# Designing a minibinder against a DinB-like protein

The target was a DinB-like domain-containing protein from unclassified Chloroflexota.

Target sequence: MKVNDLIAKSLEESRDYIGEAIKGLTGEELAWKPRPHSNSIAFLLWHVARVEDLWINRVLLAEKDIYETGCWYKKFGTPPGDTGFGYDVDKLTTWRVPGLDLLLAYAAAVREKTLSYLKSVTAGMLDTERDFGWRKGTTGTALSHLVTEVAEHSGQIGYIRGIIKGIAPPPPPPPPKT

Starting binder sequence: GRYRRELRRQARELFDLAADADSDLYHKASQFQMQVEMVLSMVSDEEEIEEAYRKLLEKYRRLKREIEASAAQ

All structures and outcomes here were computed, and none was backed by experiment.

## The target loop from P79 to Y87

Trial 1 changed the binder's E to D at position 37, in helix 2, and ranked lower than the start. E37 had hydrogen bonded to target T83 and rested against target F85. Aspartate kept the F85 contact but lost the bond, probably because it is one carbon shorter.

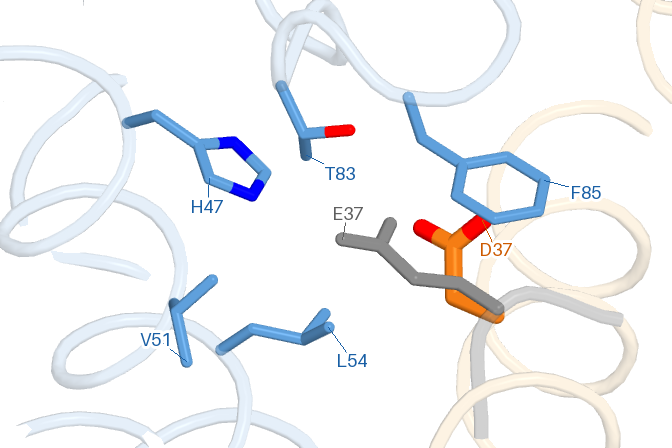
E to D at position 37, with the old side chain gray, the new one orange and target residues, including T83 and F85, blue. These views use one predicted model apiece and draw its polar contacts as dashes; the description keeps to bonds found in a majority of the models.

Trial 2 combined F to Y at position 15 with Y to F at position 26, and was expected to be a much weaker binder. Position 15 kept target P79 but traded packing against G81 and D82 for a hydrogen bond to D82. Position 26, now without a hydroxyl, touched target P79 and P80 but lost its bond to the G81 backbone. Either substitution could have been responsible.

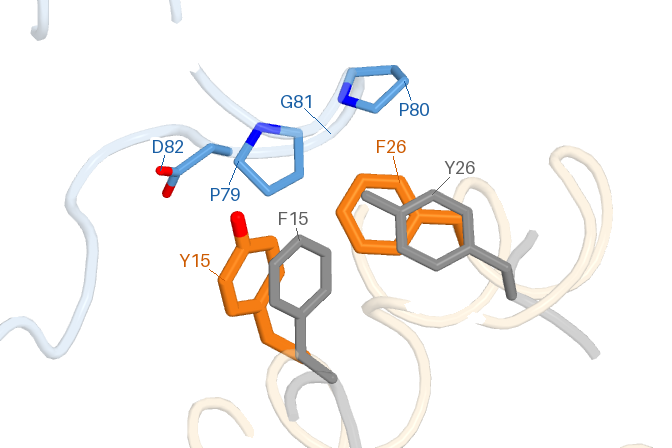
F to Y at position 15 and Y to F at position 26, beside target P79 through D82.

Trial 3, E to R at position 37, ranked far lower. The binder could no longer be placed reliably, suggesting that a long, positive side chain was a poor replacement for glutamate beside target T83.

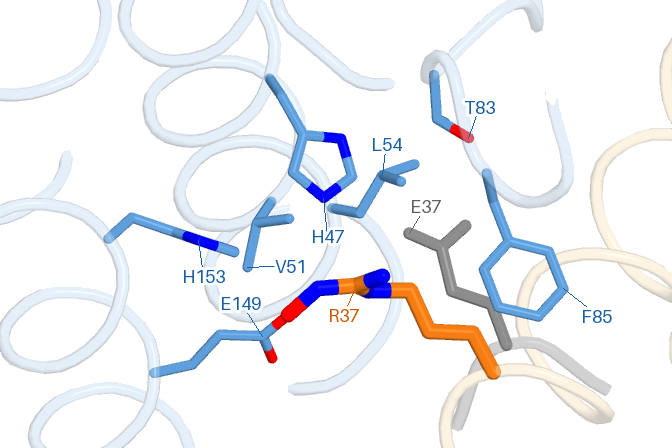
E to R at position 37, with target T83, F85 and E149.

Trial 4 paired Q to A at position 35 with A to M at position 52, and was less likely to bind, by the model. Alanine gave up glutamine's faint contact with target F132, G133 and W134, while position 52 still lay against W134. Binder R12 gained a salt bridge to target D82, a hydrogen bond to the F85 backbone and contact with Y87, so the contacts did not readily explain the decline.

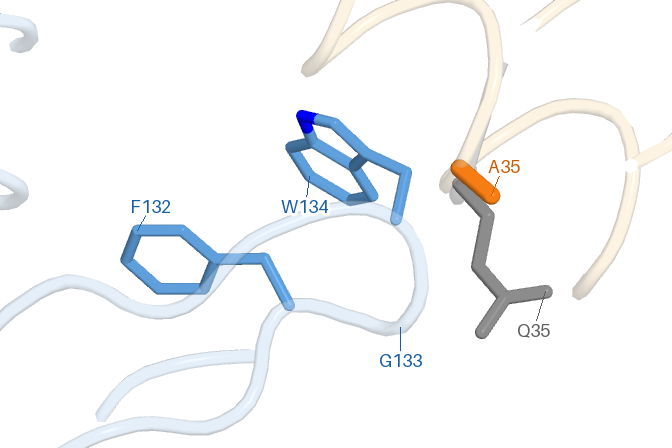
Q to A at position 35, near target F132, G133 and W134.

Trial 5 made four substitutions: R to N at position 12, F to L at position 15, Y to W at position 26 and E to P at position 37. It ranked far lower, with no dependable binding arrangement. Proline may have distorted helix 2, but both aromatic residues facing target P79 through D82 also changed, so the cause remained open.

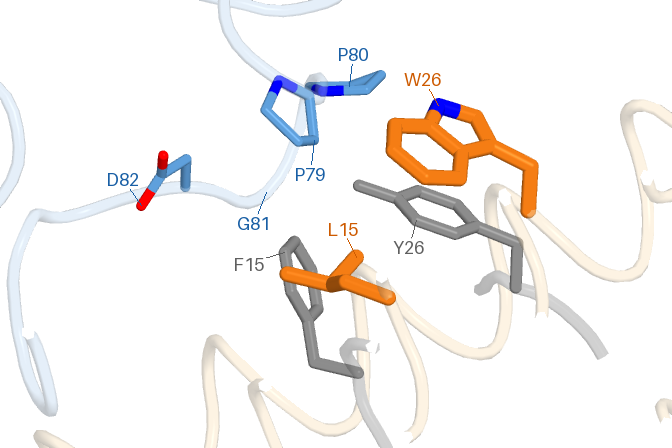
Y to W at position 26 and F to L at position 15, beside target P79 through D82.

## Target W134 and the binder's second and third helices

Trial 6, V to I at position 39, ranked higher and became the current lead. Both side chains lay against target W134, and isoleucine's extra carbon may have fitted the broad indole ring better. Binder K55 stopped packing against that ring, while binder R12 engaged target D82, F85 and Y87. Those R12 contacts had also appeared in trial 4, so they did not guarantee improvement.

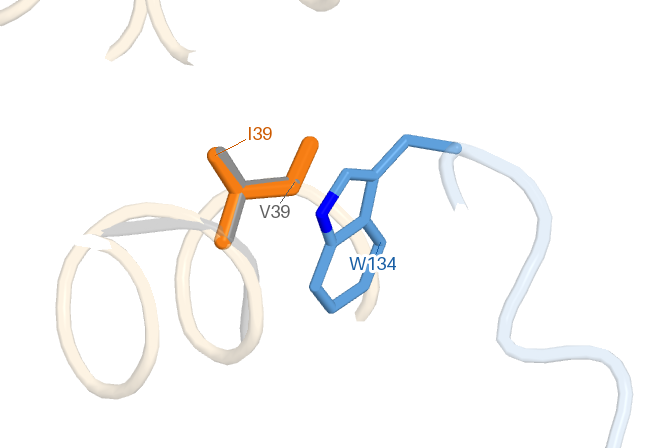
V to I at position 39, with target W134.

Trial 7 introduced Q to K at position 33 and E to D at position 37, and was predicted to be a much weaker binder than the current lead. No reliable complex emerged. Q33 and E37 had hydrogen bonded to the target's G81 backbone and T83, respectively, so changing both may have removed two anchors on one loop.

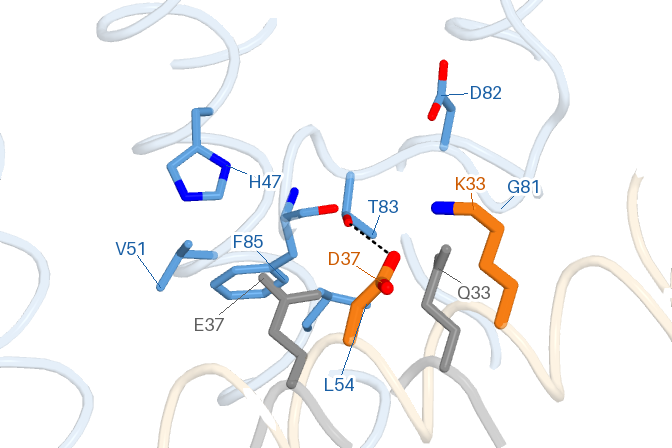
Q to K at position 33 and E to D at position 37, near target G81, T83 and F85.

Trial 8, K to I at position 55, ranked about level and was not kept. A hydrogen bond to the backbone of target W134 gave way to nonpolar contact with the same residue, apparently an even exchange.

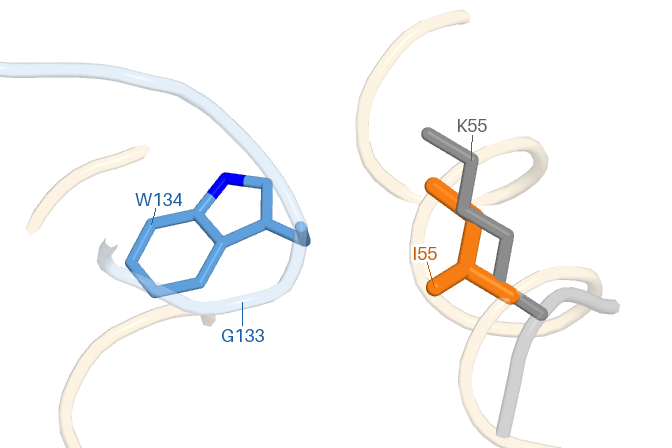
K to I at position 55, with target G133 and W134.

Trial 9 combined F to L at position 15, Q to K at position 31, Q to M at position 35 and E to I at position 48. By the model it was far less likely to bind, and its placement was uncertain. In the current lead, Q35 had bonded to the backbone of target F132, while E48 had bonded to target W134 and formed a salt bridge with R135. Nonpolar side chains could not supply those interactions, though no single substitution could be blamed.

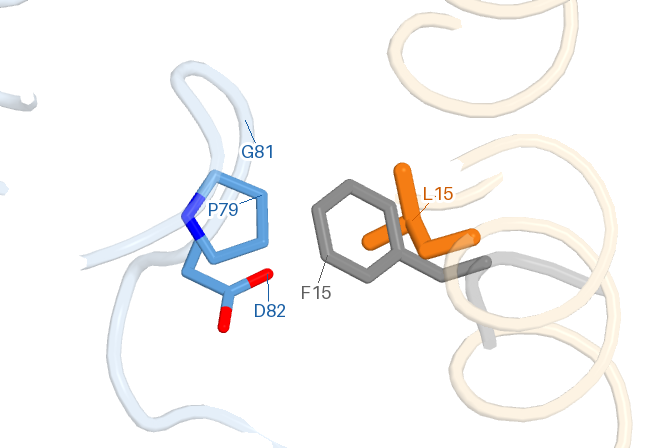
F to L at position 15, near target P79, G81 and D82.

## Around target F85, H145 and E149

Trial 10 changed Q to N at position 35 and E to R at position 37, and ranked far lower. The shorter asparagine lost the bond to target F132. Arginine formed a salt bridge with target E149 but lacked the bond to T83. Hydrogen bonds from binder Q33 to target G81 and from binder S41 to target H145 also disappeared.

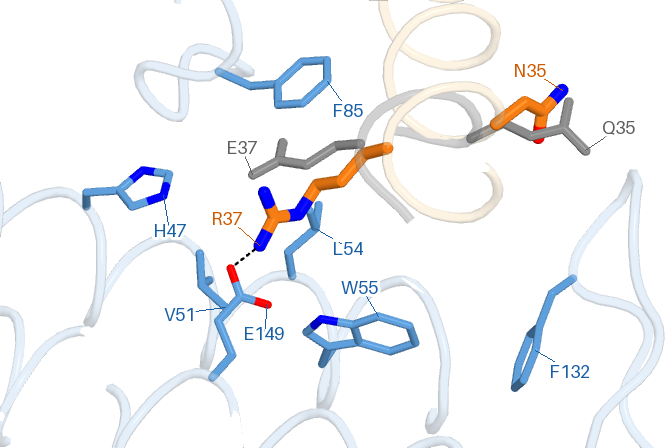
Q to N at position 35 and E to R at position 37, with target F85, F132 and E149.

Trial 11 applied E to R at position 37 alone to the current lead, and was expected to be a much weaker binder. Arginine touched target V51 and F85 and paired with E149, but the bonds to target T83 and, through binder Q33, to G81 were again missing. The new charge pair apparently could not compensate for disturbing the hold on this loop.

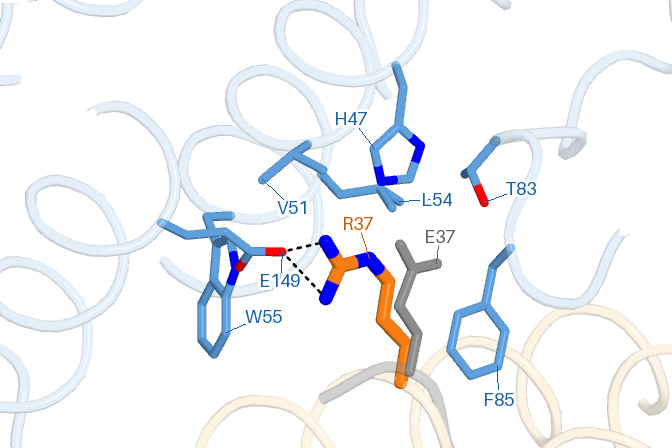
E to R at position 37, among target V51, T83, F85 and E149.

Trial 12 changed V to T at position 36, I to M at position 39, S to V at position 41 and E to Q at position 48. It ranked far below the current lead. Positions 36 and 39 still met target F85 and W134, respectively. However, valine touched target H145 without serine's hydrogen bond, and neutral glutamine lost the links to target W134 and R135. These polar losses were plausible causes, but neither was tested separately.

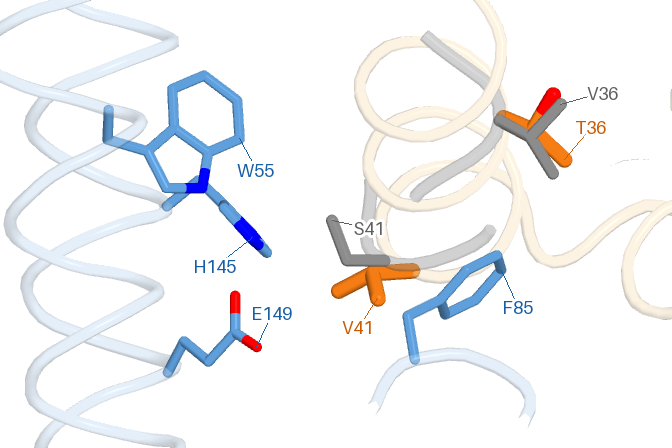
S to V at position 41 and V to T at position 36, near target F85 and H145.

Trial 13, R to L at position 12 with S to T at position 30, was less likely to bind, by the model. Leucine touched only target G86, giving up arginine's interactions with D82, F85 and Y87. Position 30 still bonded to target R58, now through its backbone. The lost salt bridge may have mattered, although the two substitutions were not separated.

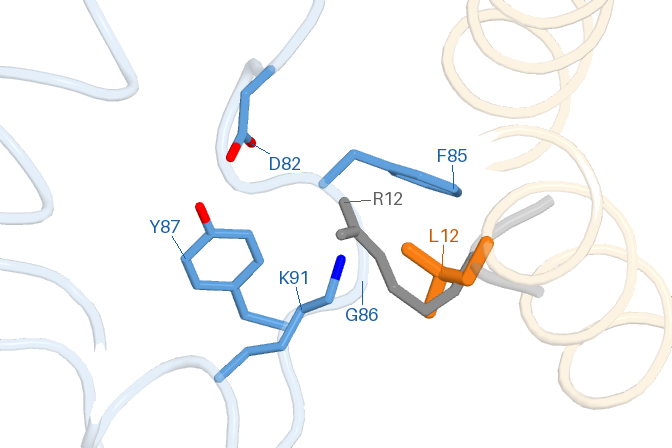
R to L at position 12, with target D82, F85, G86 and Y87.

## The nonpolar surfaces at target W134, W55 and F85

Trial 14, I to L at position 39, ranked about the same, leaving the current lead in place. Leucine maintained contact with target W134, and binder L56 joined it there, while binder Q35 and E48 lost hydrogen bonds. The ring seemed to accept either isomer.

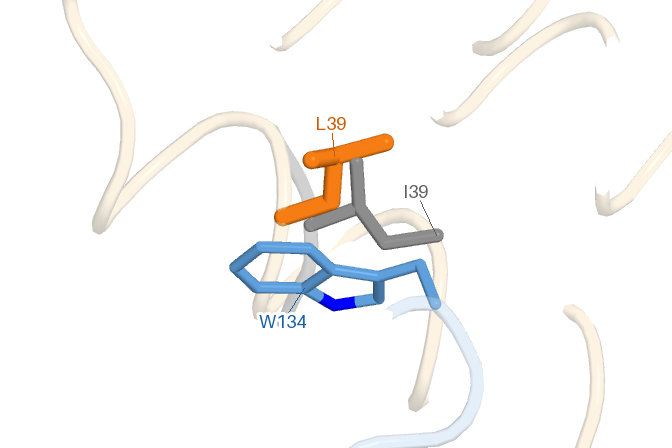
I to L at position 39, beside target W134.

Trial 15 combined D to E at position 16, M to F at position 34, I to L at position 39 and A to G at position 52. It was expected to be a stronger binder, and all four substitutions were carried forward. M34 had touched target L54 and R58, whereas phenylalanine lay against L54, W55 and V59, a hydrophobic patch suited to an aromatic ring. Position 16 made no lasting contact in either form. Glycine only grazed target W134, which binder L39 and L56 both contacted. Phenylalanine offered a plausible explanation, since L39 alone had been neutral, but its contribution was not isolated.

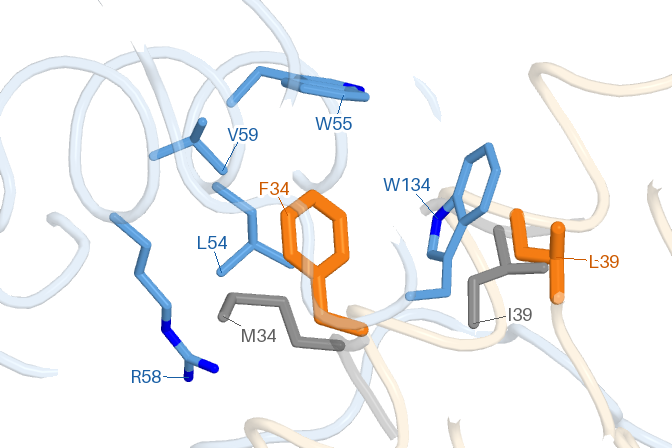
M to F at position 34 and I to L at position 39, with target L54, W55, R58, V59 and W134.

Trial 16 changed G to S at position 1 and R to T at position 8, ranked higher and became the current lead. Position 1 had no steady target partner before or after. Threonine settled against target F85, which arginine had only brushed. Binder R12 touched target G86 and recovered the F85 backbone bond and Y87 contact lost in trial 15. A smaller, uncharged residue at position 8 may have helped helix 1 fit this loop, though neither substitution was tried alone.

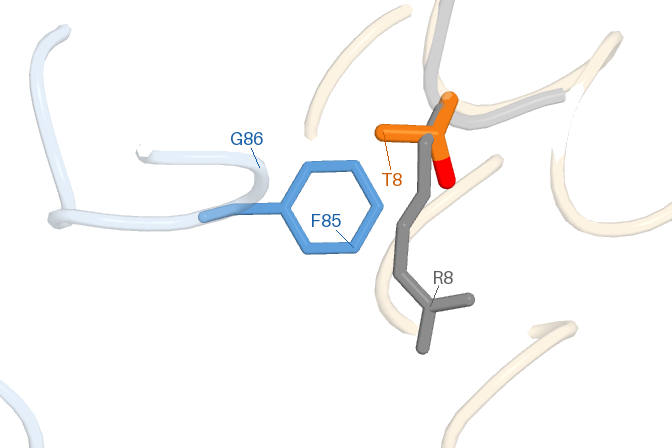
R to T at position 8, near target F85 and G86.

## The whole interface

The design from trial 16 was the best overall, ranking far above the start with a confidently predicted interface. It differed from the start by carrying S1, T8, E16, F34, L39 and G52.

Final binder sequence: SRYRRELTRQARELFELAADADSDLYHKASQFQFQVEMLLSMVSDEEEIEEGYRKLLEKYRRLKREIEASAAQ

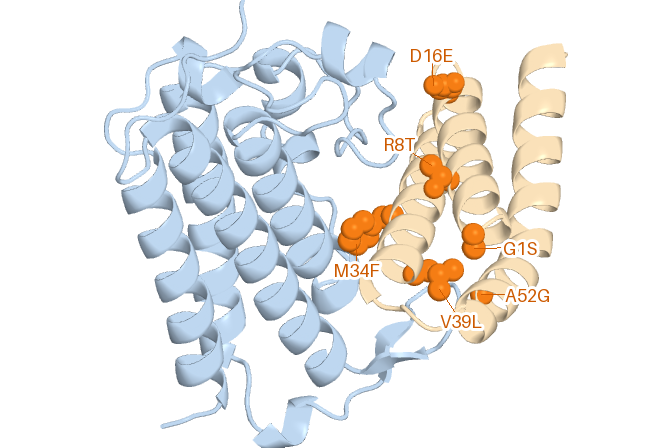
The final complex, with the target pale blue, the binder pale orange and side chains that differ from the start as orange spheres.

The predictions favored a binder that laid helix 2 across the target's nonpolar surfaces. Binder F34, M38 and M42 covered the patch around target W55, isoleucine or leucine at position 39 met target W134, and binder T8, V36 and L40 gathered around target F85. Along the target's P79 to Y87 loop, the preferred designs kept aromatic F15 and Y26, positive R12, and hydrogen bonding Q33 and E37. They also retained small hydroxyl side chains at positions 30 and 41, for target R58 and H145, and glutamate at position 48, for target R135.

The clearest changes to avoid, by these predictions, were shortening binder E37 to aspartate or replacing it with arginine. Combinations that altered the aromatic pair or removed the polar partners of target D82, H145 or R135 also ranked lower, although the individual costs remained unknown.